Changing a nanobody against holo-[acyl-carrier-protein] synthase

Target, from Dehalococcoides mccartyi: MLYTGTDIIEIRRIKAAQARWGKRFLNRIFTPAELSLCKDRLPSLAARFAAKEAVIKALSLPKNQSYSEIETLNLPDGQPSVNLYGQALAKAITLGIKQISVSLSHCREYAIAMVVAQD

Starting nanobody: EVKLVESGGGLVQPGGSLRLSCAASGSISDFFVMGWYRQTPGKQRDLVADIMGYDDPDYGDSVKGRFTISRDNTKNTVYLQMNSLKPEDTAVYYCYGYLLLSGEYWGQGTQVTVSS

Predicted structure:
Amino acid sequence: MLYTGTDIIEIRRIKAAQARWGKRFLNRIFTPAELSLCKDRLPSLAARFAAKEAVIKALSLPKNQSYSEIETLNLPDGQPSVNLYGQALAKAITLGIKQISVSLSHCREYAIAMVVAQD
Amino acid sequence: EVKLVESGGGLVQPGGSLRLSCAASGSISDFFVMGWYRQTPGKQRDLVADIMGYDDPDYGDSVKGRFTISRDNTKNTVYLQMNSLKPEDTAVYYCYGYLLLSGEYWGQGTQVTVSS
């Protein structure tokens, strides 16, 4: 069975939230590893936010799902890779998910993520 | 259409308490932040309290220790418990919500008057 999710976000939405709430926003949405990887690059942060939303859709996670339990980092070759923790991980185990693949892209104004999970 | 509807305002004596409620109507994504601002005539809206998610509250300096904000996920509602009210708390209180994908939403406001 394939479970799919996609999400697109305006990069300016991430910029506005960061400007308004600063580290309070960043620390709630992103893991320390994601912040270390992306630093201040808004397109990279926005793509990882879109990846969290895409995973939520693919696994049918609840609307109040903690974003920090869905983490997108890079493999050594630079390929993005999703790690799950907590309730997101528990749901993936319940569904029998064996593999999650993610692809990220952005342009000047938008970031997008696509997720495919396979049991 | 997303709407925020406040209730619970009114007239109260100094030292009294009120509980404001704000219900979000419509089928909506989970608000990233919900909260309360207040405005007196001739001044800008000031933060009273907000809550990021369900467990990260923040308070304006003048209300810390007297006001408590909370959210009910099952009712899509934010609450403000206001204790030890003072005349300077008199204002119009506005419910506020922020959706990451679509931005800010504001209620119509509810009057709170603290007077003898």
């Amino acid at each position: 069975m394939l479970y799919t999710g996609t999400d697109i976000i305006e990069i300016r939405r991430i910029k506005a939230a960061q400007a308004r709430w600063g580290k309070r926003f960043l620390n709630r949405i992103f893991t320390p590893a994601e912040l270390s990887l992306c630093k201040d690059r808004l397109p990279s942060l926005a793509a990882r936010f879109a990846a969290k939303e895409a995973v939520i859709k693919a696994l049918s996670l609840p609307k109040n799902q903690s974003y920090s339990e869905i983490e997108t980092l890079n493999l050594p070759d630079g390929q993005p890779s999703v790690n799950l923790y907590g309730q997101a991980l528990a749901k993936a185990i319940t569904l029998g998910i064996k593999q999650i693949s993610v692809s990220l892209s952005h342009c000047r104004e938008y970031a997008i993520a696509m997720v495919v999970a396979q049991d | 259409e997303v709407k925020l509807v406040e209730s619970g305002g009114g007239l109260v004596q100094p030292g009294g308490s009120l509980r404001l409620s704000c219900a979000a109507s419509g089928s909506i994504s989970d608000f990233f932040v919900m909260g309360w601002y207040r405005q007196t005539p001739g001044k800008q809206r000031d933060l009273v309290a907000d809550i990021m998610g369900y467990d990260d509250p923040d308070y304006g300096d003048s209300v810390k220790g007297r006001f408590t904000i909370s959210r009910d996920n099952t009712k899509n509602t934010v609450y403000l418990q206001m204790n030890s009210l003072k005349p300077e708390d008199t204002a119009v209180y506005y419910c506020y919500g922020y959706l990451l994908l679509s931005g800010e939403y504001w209620g119509q406001g509810t009057q709170v008057t603290v007077s003898s």

The site is largely helical. The target's Trp21, Phe25, Ile29 and Phe49 offer hydrophobic surface, flanked by Arg13, Arg20, Arg24 and Arg28. All structures here are computed, and every effect on binding is a model's judgment rather than a measurement.

Numbering is sequential along each chain, with no antibody scheme. Changes are always in the binder, and each mutant is built on and compared with the baseline, the best design so far.

1. After p.Ser29Leu, p.Asp56Asn and p.Tyr98Phe, the binder is predicted to lose affinity. In CDR2, Asn56 keeps the backbone hydrogen bond to target Arg24 but gives up the salt bridge. CDR1 position 29 has no steady contact either way, and CDR3 position 98 still packs on target Trp21. The lost charge pair may matter, but no change is isolated.

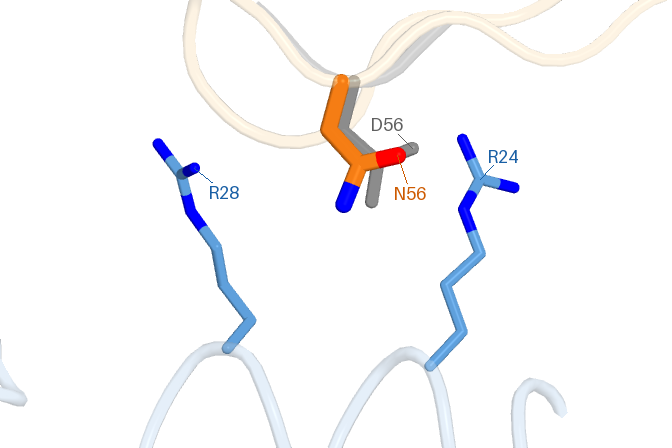
Binder p.Asp56Asn near target Arg24 and Arg28, with the old side chain gray, the new one orange and target residues blue. These views use one predicted model apiece and draw its polar contacts as dashes; the description keeps to bonds found in a majority of the models.

2. For p.Gly53Gln, the prediction is unfavorable. This CDR2 glycine grazes target Arg28, whereas glutamine finds no steady partner. Contacts form elsewhere, but neighboring Met52 leaves target Phe25 and Arg28, suggesting that a side chain here disturbs the loop.

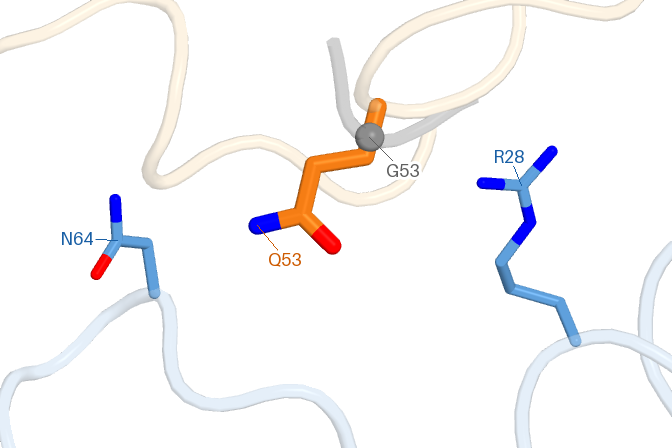
Position 53 with p.Gly53Gln, beside target Arg28 and Asn64.

3. Per the model, combining p.Phe32Trp, p.Met52Trp and p.Glu104Gln probably impairs recognition. In CDR1, Trp32 trades target Arg28 for Phe49 and Tyr67, while Trp52 keeps methionine's partners. Neutralizing CDR3's Glu104 removes its salt bridge to target Arg20. Either added bulk or lost charge could be responsible.

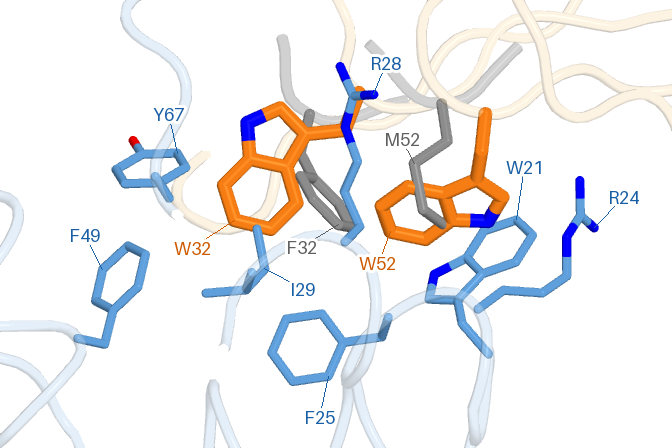
Changes p.Met52Trp and p.Phe32Trp among target Trp21, Arg24, Phe25, Arg28, Ile29, Phe49 and Tyr67.

4. The p.Tyr98Phe mutant's predicted binding parallels the baseline. The ring still packs on target Trp21 and adds Ala17, so the hydroxyl looks dispensable. The starting design remains the baseline.

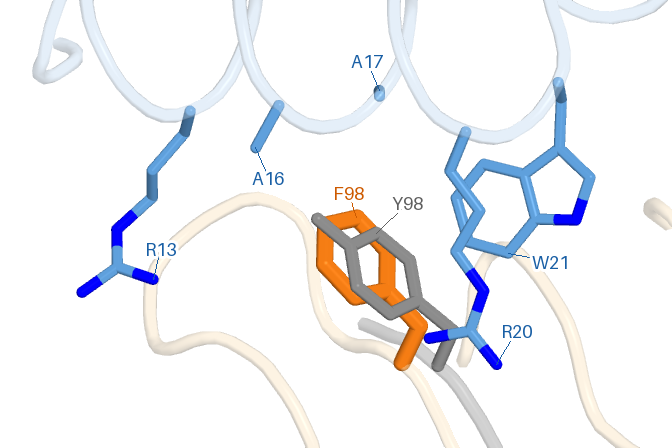
Position 98 with p.Tyr98Phe, near target Arg13, Ala17, Arg20 and Trp21.

5. With p.Gly53Trp in place, the binder is expected to underperform the baseline. The indole reaches target Asn64 and Tyr67, but binder Phe32, Met52 and Asp55 all lose target Arg28. Although binder Tyr54 picks up that arginine, the new packing apparently fails to repay what it displaces.

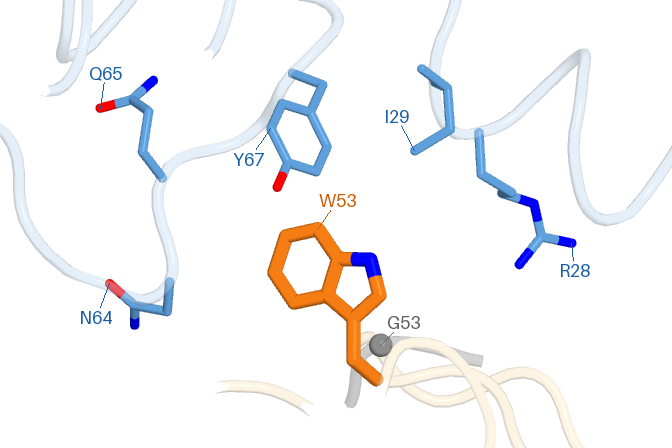
The p.Gly53Trp change beside target Arg28, Ile29, Asn64 and Tyr67.

6. The computed outlook for p.Phe32Asn, p.Asp55Pro and p.Gly103Tyr is strongly negative. The model cannot place this binder reliably, so its contacts are unknown. The changes remove a ring that packed on target Phe25, Arg28 and Ile29, an acid paired with Arg28, and a CDR3 glycine near Arg13. Any could contribute.

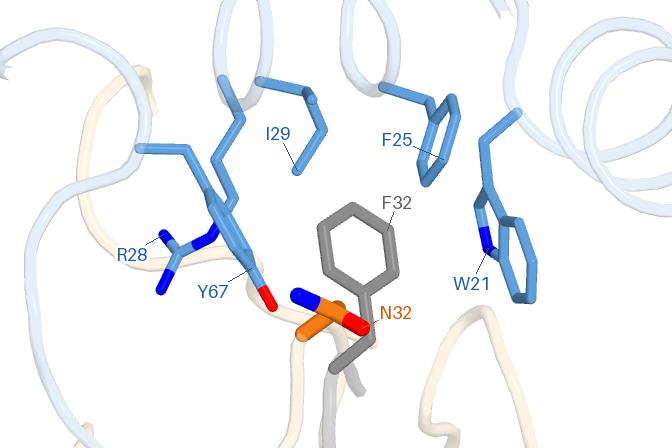
Position 32 with p.Phe32Asn, alongside target Trp21, Phe25, Arg28 and Ile29.

7. After p.Phe32Leu, p.Tyr98Phe and p.Ser102Arg, the binder shows a predicted gain in affinity. Leu32 keeps target Phe25 and Arg28, Phe98 stays on Trp21, and Arg102, like the serine, only brushes Arg13. Binder Leu100 and Leu101 gain packing on target Arg13 and Phe49 respectively, so CDR3 may sit better. Since p.Tyr98Phe alone is neutral, the other changes probably contribute. All three enter the baseline.

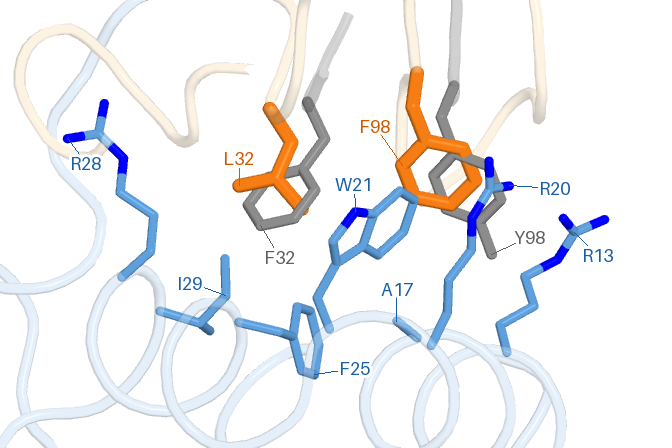
Changes p.Phe32Leu and p.Tyr98Phe with target Arg13, Trp21, Phe25, Arg28 and Ile29.

8. For p.Met52Ile, the model sees essentially no effect. Isoleucine loses target Phe25 but keeps Trp21, Arg24 and Arg28, which seems to be enough hydrophobic cover. Met52 stays.

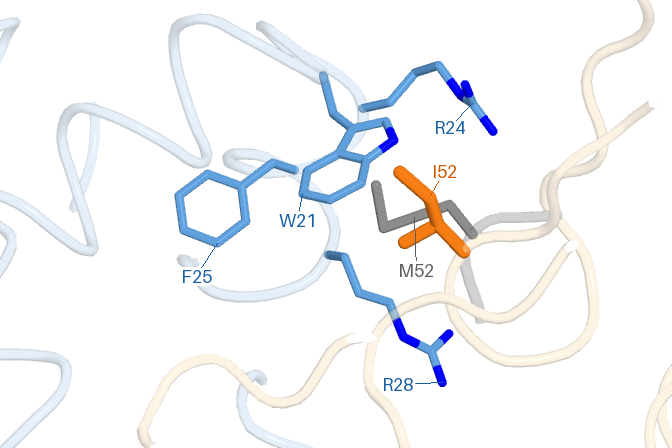
The p.Met52Ile change against target Trp21, Arg24, Phe25 and Arg28.

9. Per the model, p.Asp58Asn probably leaves recognition intact. The baseline's salt bridge from this CDR2 position to target Arg24 becomes simple packing. Binder Asp50 and Asp56 also pair with that arginine, perhaps making a third acid redundant. Asp58 stays.

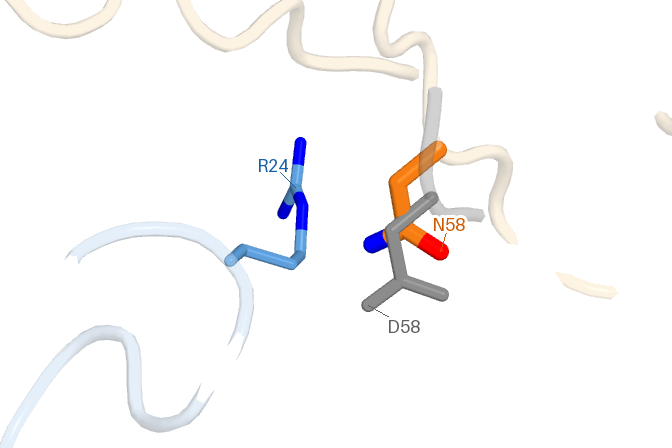
Position 58 with p.Asp58Asn, next to target Arg24.

10. The p.Asp56Tyr mutant is predicted to fall far below the baseline. Tyrosine keeps the backbone hydrogen bond and packing with target Arg24 but loses the salt bridge. Binder Leu32 and Leu101 also lose target Arg28 and Phe49 respectively, so the ring's bulk may disrupt more than one charge pair.

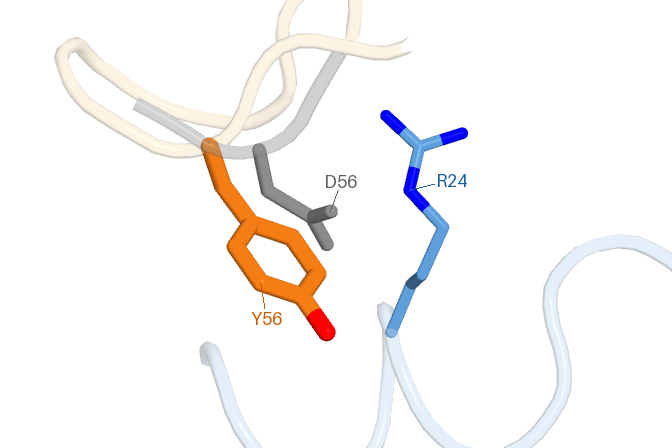
The p.Asp56Tyr change beside target Arg24.

11. With p.Tyr96Met in place, the binder outperforms the baseline in the prediction. At the base of CDR3, tyrosine hydrogen-bonds to target Arg20 and packs on Trp21, while methionine only skims both. The contacts do not explain the gain. Met96 joins the baseline.

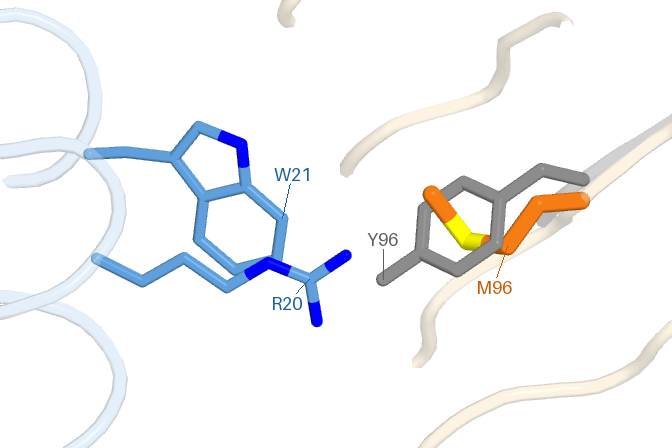
Position 96 with p.Tyr96Met, near target Arg20 and Trp21.

12. For p.Val33Ile, p.Leu100Tyr and p.Gly103Leu, the predicted outlook is sharply negative. Leu100 nestles among target Ile9, Arg13, Phe25 and Phe49, whereas Tyr100 merely grazes Glu53, Lys63 and Tyr67. Ile33 keeps target Trp21, and Leu103 has no steady partner. Losing the leucine anchor is a plausible cause, though it is not tested alone.

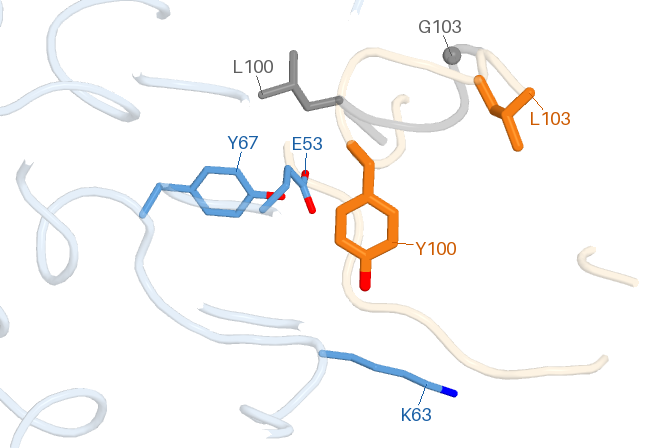
Changes p.Leu100Tyr and p.Gly103Leu near target Glu53, Lys63 and Tyr67, with the old binder laid onto the new pose.

13. After p.Gly53Arg, p.Tyr54Trp and p.Pro57Asn, the model predicts a large loss in affinity. Arg53 hydrogen-bonds to target Tyr67, and position 57 stays marginal at Arg24. Trp54 now packs on target Arg28 and Ile29, the very residues binder Leu32 loses. This suggests crowding and fits the other Gly53 mutants, without singling out one change.

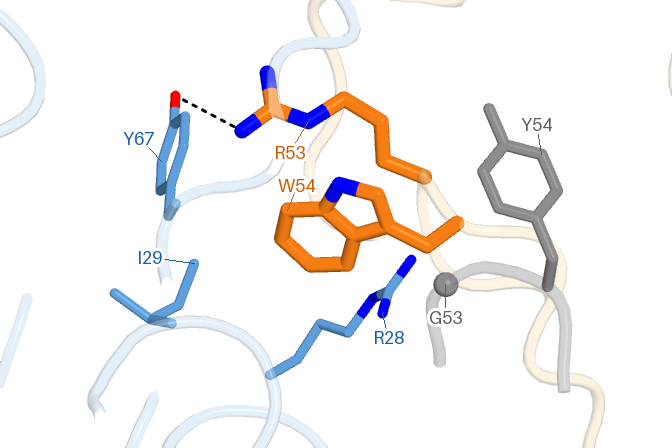
Changes p.Tyr54Trp and p.Gly53Arg beside target Arg28, Ile29 and Tyr67.

14. For p.Asp56Asn with p.Leu101Lys, the prediction is favorable. Lys101 retains leucine's packing on target Ile9 and Phe49, adding a salt bridge to Asp7 and a hydrogen bond to the Ile8 backbone. Its greasy stem and charged tip seem to suit this spot despite nearby target Lys57. Asn56 trades its salt bridge with target Arg24 for a hydrogen bond. Lysine is the likelier contributor, but is not isolated. Both enter the baseline.

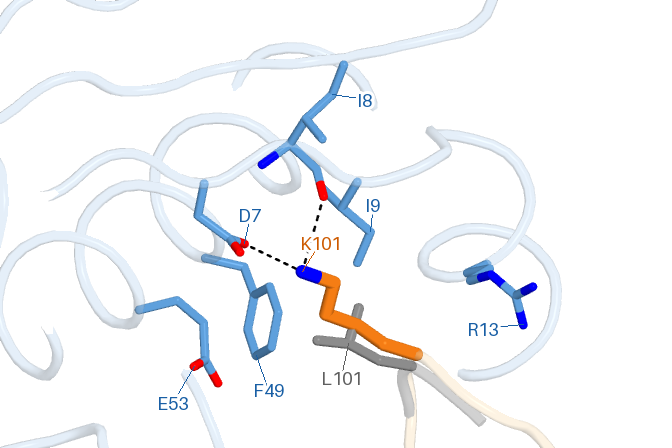
The p.Leu101Lys change among target Asp7, Ile8, Ile9, Arg13, Phe49 and Glu53.

15. Per the model, p.Asp50Gly probably impairs recognition. This CDR2 aspartate both hydrogen-bonds to target Trp21 and forms a salt bridge with Arg24. Glycine does neither, which likely explains the loss.

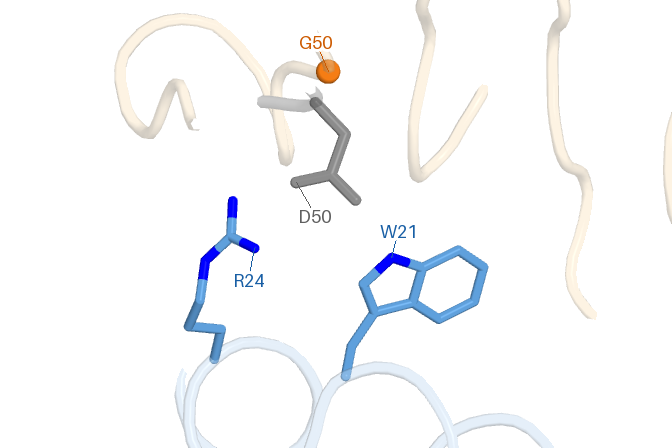
Position 50 with p.Asp50Gly, near target Trp21 and Arg24.

16. The mutant carrying p.Leu32Lys, p.Tyr54Phe and p.Lys101Arg is predicted to underperform the baseline by a wide margin. Lys32 abandons target Phe25, Arg28 and Ile29 for Tyr67, and Phe54 loses a faint contact with Arg28. Arg101 keeps target Asp7 and Ile8 and gains a backbone hydrogen bond with Arg13, but stops packing on Ile9 and Phe49. Lost hydrophobic contact at either 32 or 101 could be responsible.

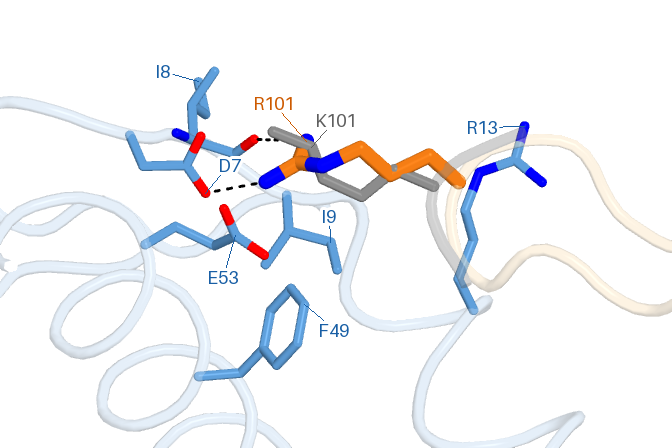
The p.Lys101Arg change among target Asp7, Ile8, Ile9, Arg13, Phe49 and Glu53.

The best design is mutant 14, which carries p.Phe32Leu, p.Asp56Asn, p.Tyr96Met, p.Tyr98Phe, p.Leu101Lys and p.Ser102Arg. It has a confidently modelled interface and far better predicted binding than the start.

Final nanobody: EVKLVESGGGLVQPGGSLRLSCAASGSISDFLVMGWYRQTPGKQRDLVADIMGYDNPDYGDSVKGRFTISRDNTKNTVYLQMNSLKPEDTAVYYCMGFLLKRGEYWGQGTQVTVSS

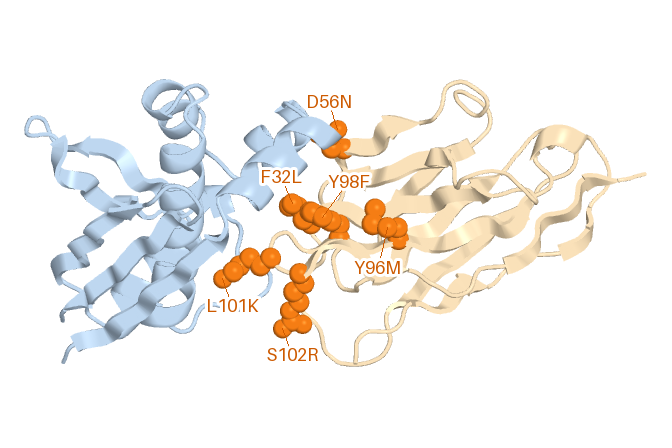
The final complex, with the target pale blue, the binder pale orange and side chains differing from the start as orange spheres.

So what does this target want? The predictions favor hydrophobic side chains over its nonpolar patch: binder Leu32 on target Phe25, Arg28 and Ile29, Val33, Met52 and Phe98 around Trp21, and Leu100 against Ile9, Phe25 and Phe49. Isoleucine also serves at 52, and methionine beats tyrosine at 96. The best design uses lysine at 101 to cross that patch and reach target Asp7.

Around the edge, they favor binder Asp50 against target Trp21 and Arg24, and a small polar residue at 56, while the charge at 58 is optional. Binder Tyr37 and Glu104 engage target Arg20, though neither is tested alone.

They disfavor replacing Gly53 or putting tyrosine at 56. On weaker evidence from combined changes, they also disfavor polar residues at 32 and tyrosine at 100. New contacts that displace the existing packing around target Arg28 repeatedly come with poorer predicted binding.